A protein surface that mixes exposed aromatic and aliphatic side chains with charged ones poses a chemical problem: a binder must cover the nonpolar groups without stripping water from polar groups that then find no partner. The target here, an alphaproteobacterial protein of the polyketide cyclase / dehydrase and lipid transport family, presents such a site to an 83-residue minibinder. All structures, and all judgments of whether a mutation strengthens, weakens or preserves binding, are computed rather than measured.

Target sequence: MAKTIMVEATYPRDADTVFRSALDLSEMKKAMAQIARYDGLPDQRVAEGDRYVVDVTFFGLMKVRGHVMEVVRLDPAKRLLQSREHSPSVSRWDLRLTVEENGEGALWRDWIEVEAGWKTPLVARFCSYVYSHRHKARRAQSVTAAITDS

Starting binder sequence: QPLSSEDFRPFFFLVLIFGSGAPVEIDFDGIIIIIEVIEDDGDITFRVTVGDGDDPDVLDIDDDDELYRFLLRAYRRYRRRRR

In the starting model, the binder's first helix lies against target Phe58, Phe59 and Met62 and against a target helix bearing Leu122, Phe126 and Tyr129. The binder's first strand makes a backbone hydrogen bond with target Leu61.

## Variant 1: F13Y+I17Q+I26Y

Compared with the starting design, the binder carrying F13Y+I17Q+I26Y shows a loss of predicted affinity and is set aside. Originally, binder Phe13 touches target Leu122, Ile17 meets target Leu122, Val123 and Phe126, and Ile26 rests on target Met62. The variant cannot be placed reliably. Each mutation adds polarity at a nonpolar contact, so any of them could be responsible.

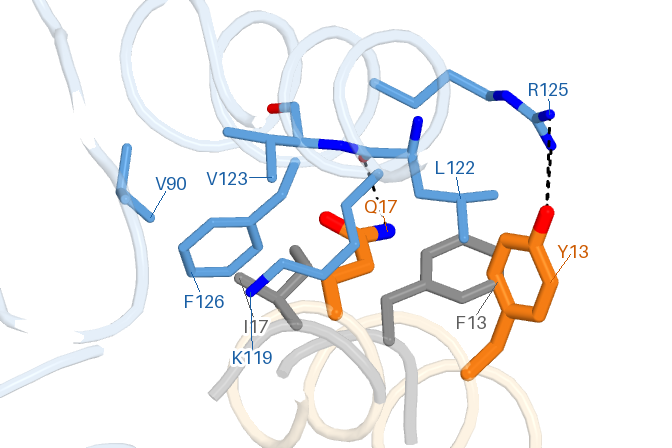
I17Q and F13Y near target Lys119, Leu122, Val123 and Phe126, with old side chains in gray, new ones in orange and target residues in blue. Only one of the repeated predictions is pictured each time, with dashes for its possible hydrogen bonds; the text goes by what most predictions agree on, which may be fewer bonds.

## Variant 2: F13E

F13E likely gives a better binder than the starting design and is carried forward. Glu13, in the first helix, keeps the contact that phenylalanine made with target Leu122 and adds a salt bridge to target Arg125. Glutamate appears to suit this boundary, offering methylene groups to the leucine and a carboxylate to the arginine.

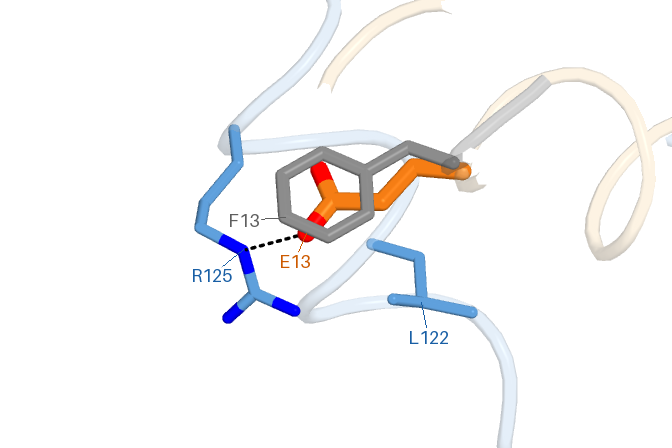
F13E beside target Leu122 and Arg125.

## Variant 3: F11M+F18A+I44V

The predicted effect of F11M+F18A+I44V on binding is detrimental, and the variant is dropped. Binder Phe18 had packed against target Phe58 and Val64, whereas Ala18 only grazes target Ser89. Met11 loses target Leu61, and Val44, in the third strand, no longer reaches target Trp118. Reduced nonpolar burial is a plausible cause, although the mutations cannot be weighed separately.

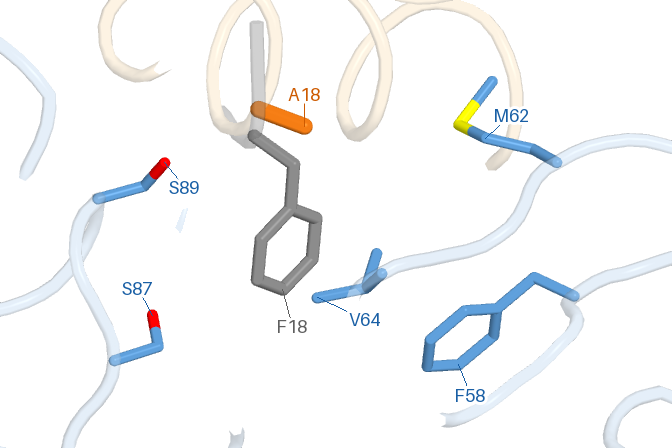
F18A with target Phe58, Met62, Val64 and Ser89.

## Variant 4: Q1M+L14H

Under Q1M+L14H, the interface is expected to become much weaker, so neither mutation is kept. Binder Leu14 had sat among target Phe58, Phe59 and Phe126, while the terminal Gln1 had no stable contact. No dependable bound arrangement emerges for the variant. A polar imidazole in that aromatic cluster is the likelier cause, though it is not tested alone.

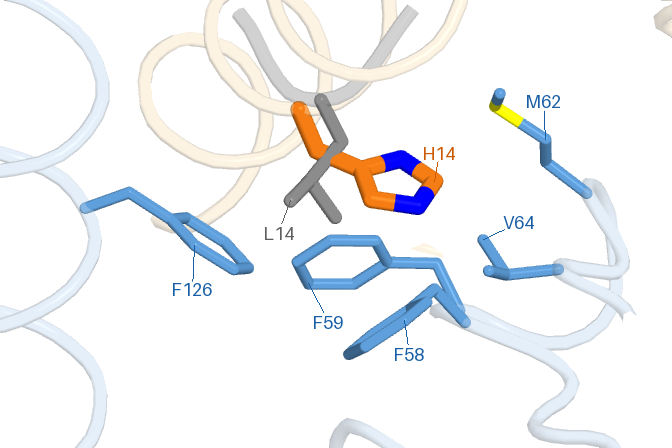
L14H among target Phe58, Phe59, Met62 and Phe126.

## Variant 5: S20E

Relative to the best design so far, the binder carrying S20E gains predicted affinity, and the mutation is retained. Binder Ser20, in the loop after the first helix, had hydrogen-bonded to target Lys119. Glu20 forms a salt bridge with that lysine and both packs against and hydrogen-bonds to target Trp118, which loses its bond to binder Glu39. Added reach and a complementary charge probably outweigh that loss.

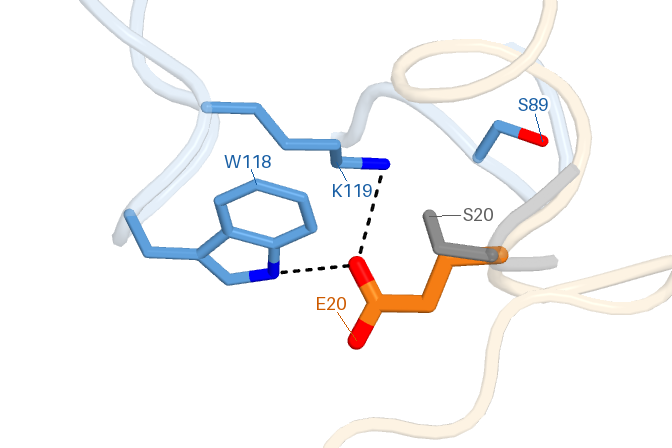
S20E with target Ser89, Trp118 and Lys119.

## Variant 6: F11I+L14I

F11I+L14I is predicted to give a better binder and becomes the best design so far. In the first helix, position 11 trades target Phe59 and Leu61 for Met62. Position 14 keeps target Phe58 and Phe126 and exchanges Phe59 for Met62. Binder Leu3 also gains packing on target Phe126 and Tyr129 and a backbone hydrogen bond to the latter. The benefit may come from this wider repacking, which preserves nonpolar character.

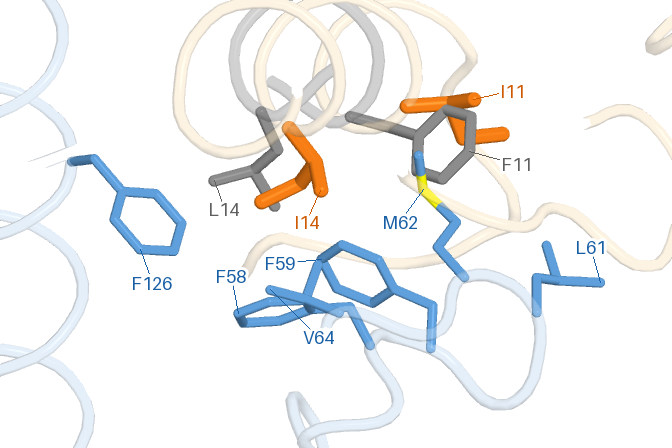
L14I and F11I with target Phe58, Phe59, Leu61, Met62 and Phe126.

## Variant 7: F18T

The computed effect of F18T on binding is strongly detrimental, and Phe18 stays. Its ring had touched target Phe58, Val64, Trp93 and Phe126, with a backbone hydrogen bond to target Ser89. Threonine retains only the Val64 contact, and the binder shifts on the target. A small, polar side chain apparently cannot fill this aromatic recess.

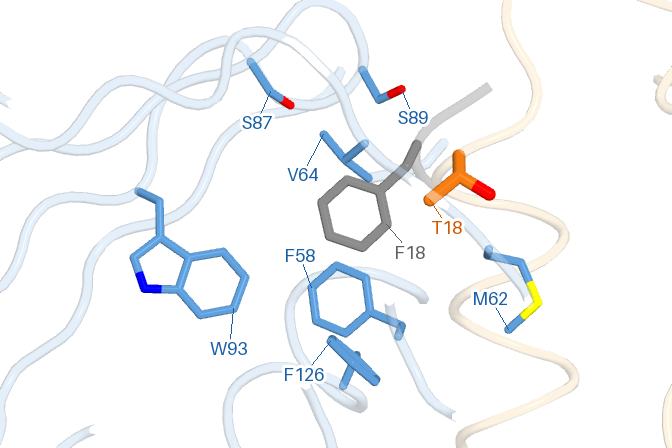
F18T with target Phe58, Val64, Ser89, Trp93 and Phe126.

## Variant 8: G21I

With G21I, the modelled interface becomes much weaker, and the mutation is discarded. Binder Gly21 had only brushed target Pro88. Ile21 packs against target Ser87, but binder Glu20 loses its backbone bond with target Ser89, and Glu13 its salt bridge to target Arg125. Despite some new contacts elsewhere, a branched residue may distort a loop that relies on glycine's flexibility.

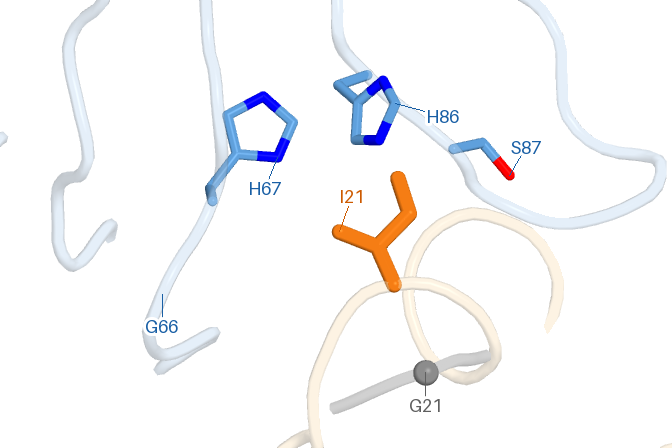
G21I near target His67, His86 and Ser87, with the old binder laid onto the new pose.

## Variant 9: E13F

Compared with the best design so far, the binder carrying E13F loses predicted affinity, so Glu13 remains. The restored phenylalanine still touches target Leu122 but cannot form the salt bridge to target Arg125. This reversal of variant 2 supports the inference that the charge pair is useful.

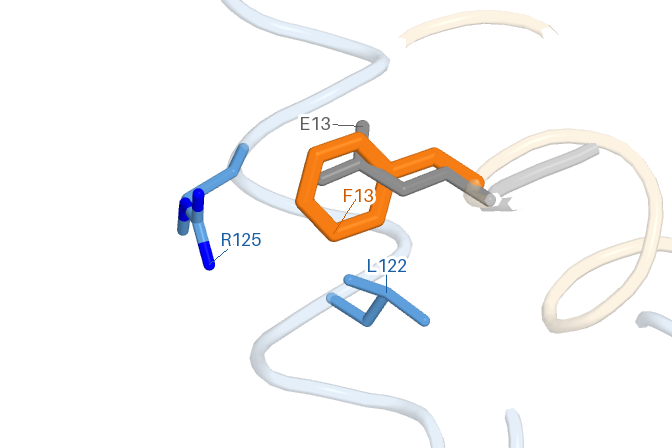
E13F beside target Leu122 and Arg125.

## Variant 10: V24D

V24D likely makes a far poorer binder and is not kept. Val24, in the binder's first strand, had covered target Met62 and Val64. Asp24 leaves both and merely skims target Trp118 as the binder moves. The cost of burying a carboxylate against nonpolar side chains probably drives the rearrangement.

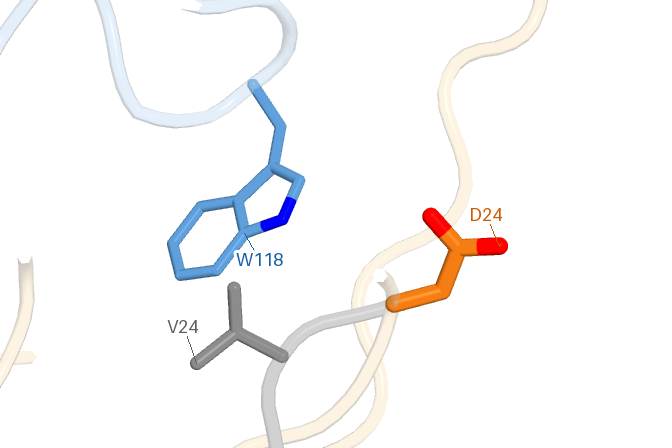
V24D near target Trp118, with the old binder superimposed on the new pose.

## Variant 11: D7Q+P10M+I14L

The predicted effect of D7Q+P10M+I14L is favorable, and all three first-helix mutations are carried forward. Gln7 reaches target Phe59, whereas aspartate had no lasting contact. Met10 adds target Tyr129 to proline's contact with Phe59, and Leu14 keeps the same partners as isoleucine. Fuller coverage of the aromatic surface may help, as may a more regular helix, but no single mutation can be credited.

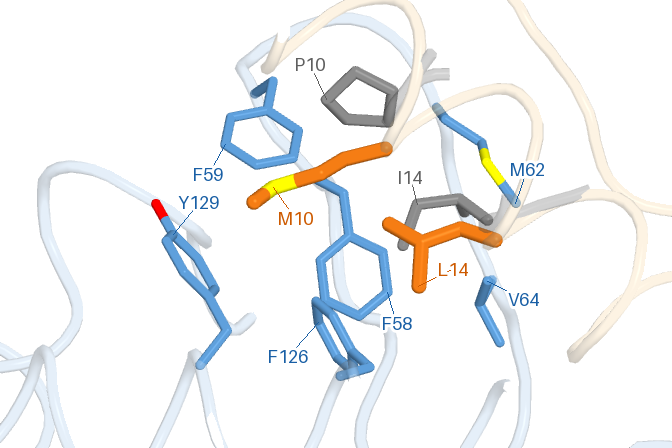
I14L and P10M with target Phe58, Phe59, Met62, Phe126 and Tyr129.

## Variant 12: M10F+E13F+F28D

Under M10F+E13F+F28D, the interface is predicted to weaken greatly, and the variant is rejected. Binder Phe10 and Phe13 both gain contact with target Phe126, but the salt bridge to target Arg125 disappears. In the first strand, Asp28 gives up phenylalanine's packing on target Leu61. E13F is already unfavorable alone, and the lost strand contact may compound it.

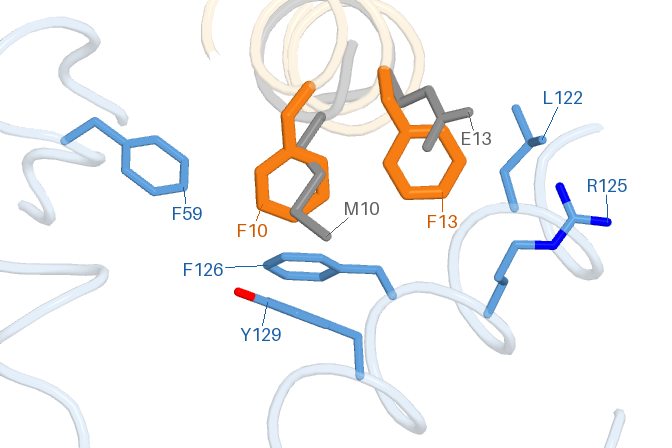
M10F and E13F with target Phe59, Leu122, Arg125, Phe126 and Tyr129.

## Variant 13: E13W

Against the best design so far, the binder carrying E13W shows lower computed affinity and is dropped. Trp13 lies against target Leu122 and Arg125, replacing glutamate's salt bridge with packing. Even a large ring seems a poorer partner for this arginine than an opposite charge.

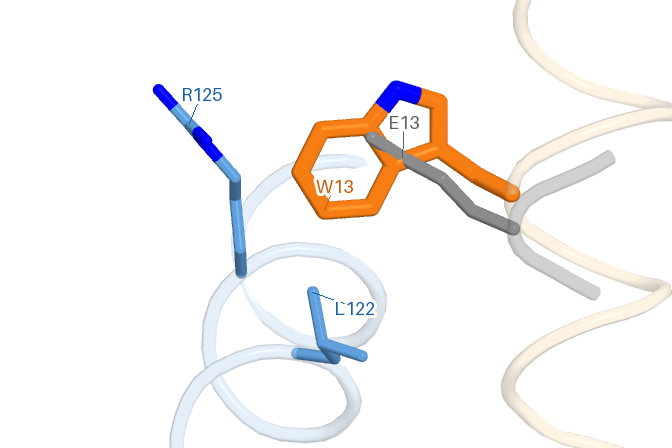
E13W beside target Leu122 and Arg125.

## Variant 14: A74Q

A74Q is predicted to be on par with the best design so far and is not adopted. Position 74, in the binder's second helix, has no persistent target contact as either alanine or glutamine, which is consistent with the neutral result.

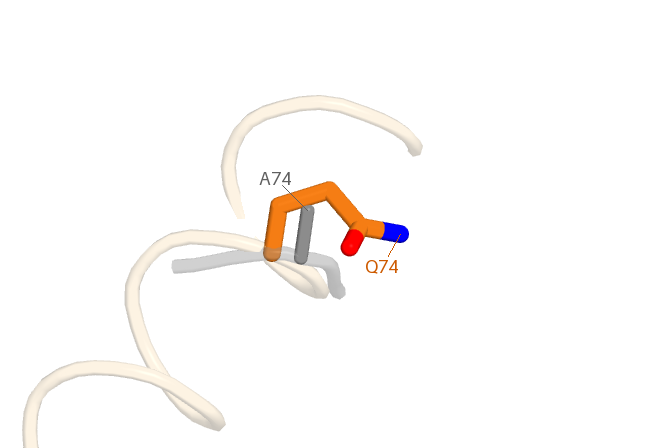
A74Q, with no target residue close enough to be drawn.

## Variant 15: I26K

The modelled effect of I26K on binding is severely detrimental, and Ile26 is kept. This first-strand isoleucine rests on target Met62, whereas the lysine variant yields no trustworthy placement. As with V24D, a charge on the strand's nonpolar face probably disrupts the interface, the binder's own fold, or both.

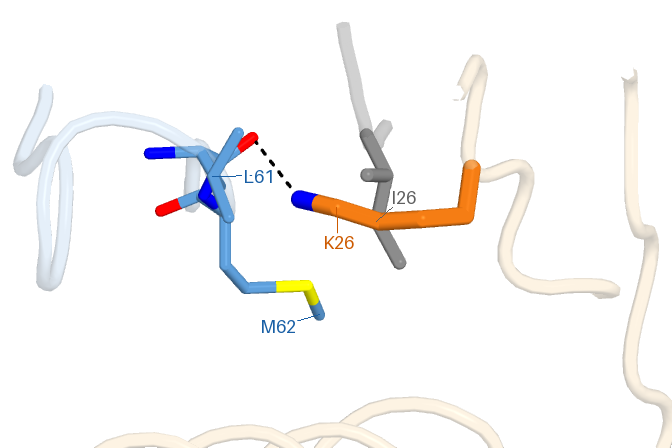
I26K near target Leu61 and Met62.

## Variant 16: M10Q+D27N

With M10Q+D27N, the interface is expected to become neither stronger nor weaker, and the pair is not retained. Binder Gln10 touches target Phe59 and Tyr129 as methionine did, suggesting that a side chain of similar length suffices. Binder position 27 bonds to target Leu61 through the backbone, which asparagine preserves.

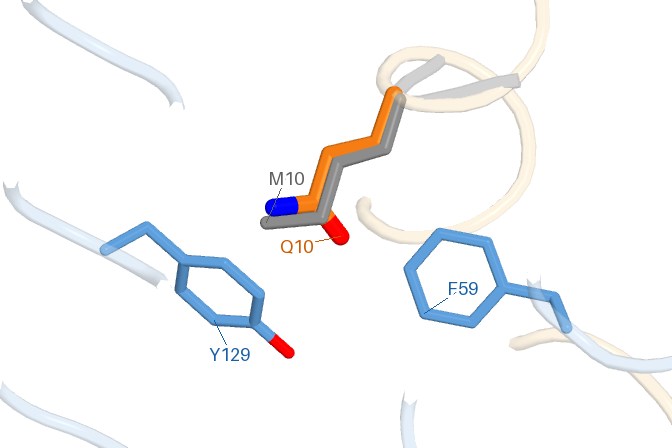
M10Q with target Phe59 and Tyr129.

## Variant 17: Y75I

In comparison to the best design so far, the binder carrying Y75I loses predicted affinity, so Tyr75 stays. This second-helix tyrosine makes only glancing contact with target Leu61, and isoleucine makes no steady contact. So small a change in contacts does not readily explain the loss.

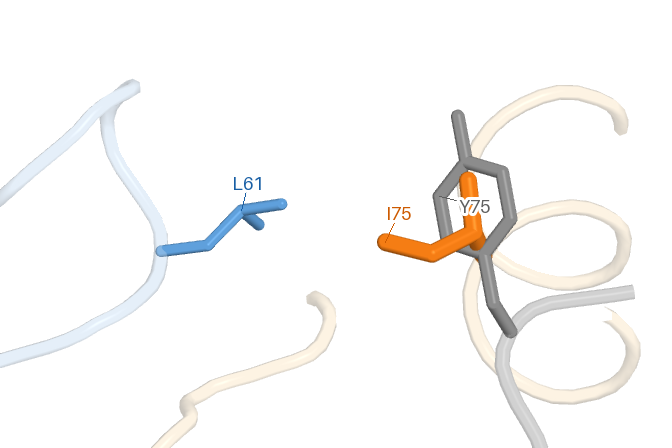
Y75I near target Leu61.

## Variant 18: G51I+A74E

G51I+A74E is predicted to give a better binder, and both mutations are carried forward. Neither position 51, in the third strand, nor position 74, in the second helix, engages the target before or after. Binder Ile26 gains a contact with target Leu61, but the contacts otherwise leave the improvement unexplained. Isoleucine favors strands more than glycine does, so a steadier fold is one possibility.

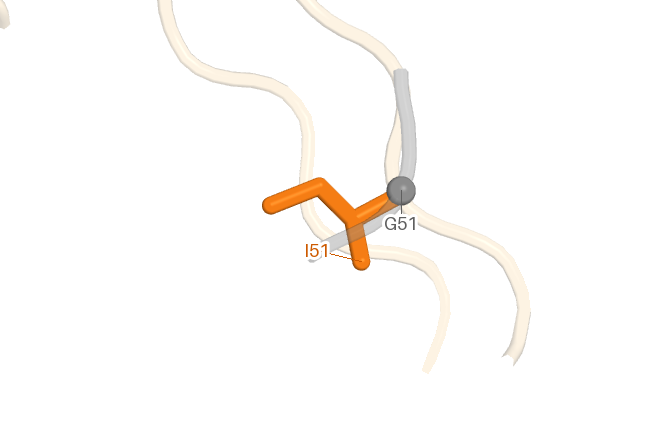
G51I, with no target residue near enough to be drawn.

## Variant 19: D27N+D60Y

The computed effect of D27N+D60Y on binding is neutral, and the variant is not adopted. Binder Asn27 again keeps the backbone bond with target Leu61, and position 60, in the binder's fourth strand, stays clear of the target. Binder Glu20 loses its hydrogen bond to target Trp118 and gains contact with target Ser89, with no evident net cost.

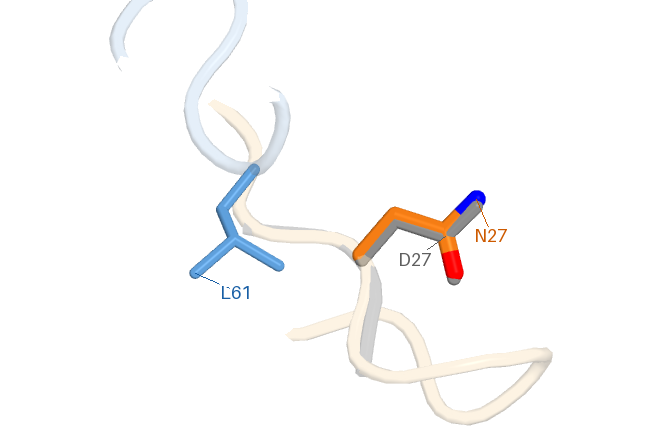
D27N beside target Leu61.

## The resulting design

The best design overall is variant 18, which carries D7Q+P10M+F11I+F13E+S20E+G51I+A74E relative to the start. It is predicted to bind far better than the starting design, and its interface is modelled with confidence.

Final binder sequence: QPLSSEQFRMIFELVLIFGEGAPVEIDFDGIIIIIEVIEDDGDITFRVTVIDGDDPDVLDIDDDDELYRFLLREYRRYRRRRR

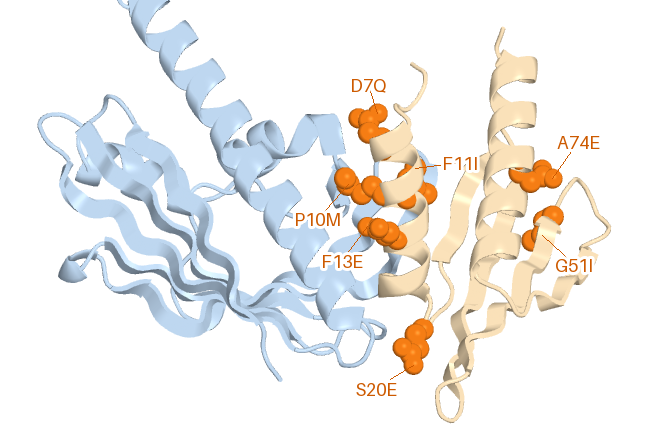
The whole final complex, with the target in pale blue, the binder in pale orange and side chains that differ from the start as orange spheres.

## What the predictions favor

The predictions favor a nonpolar center supplied by the binder's first helix: aliphatic residues at positions 11, 14 and 17, and a large ring at 18 against target Phe58 and Val64. Position 14 accepts leucine or isoleucine, while position 10 can reach target Phe59 and Tyr129 with methionine or glutamine. Alongside, binder Val24, Ile26 and Phe28 cover target Leu61 and Met62, and position 27 contributes a backbone bond as either aspartate or asparagine.

At the edge, the models favor glutamate at binder positions 13 and 20, paired with target Arg125 and Lys119 respectively. They also favor keeping binder Gly21 and Tyr75, and adding Ile51 together with Glu74, although these scarcely meet the target, if at all. They disfavor shrinking position 18, placing a bulky branched residue at 21, replacing Glu13 with an aromatic ring, and introducing polar or charged side chains into the nonpolar center of the helix or the packing face of the strand.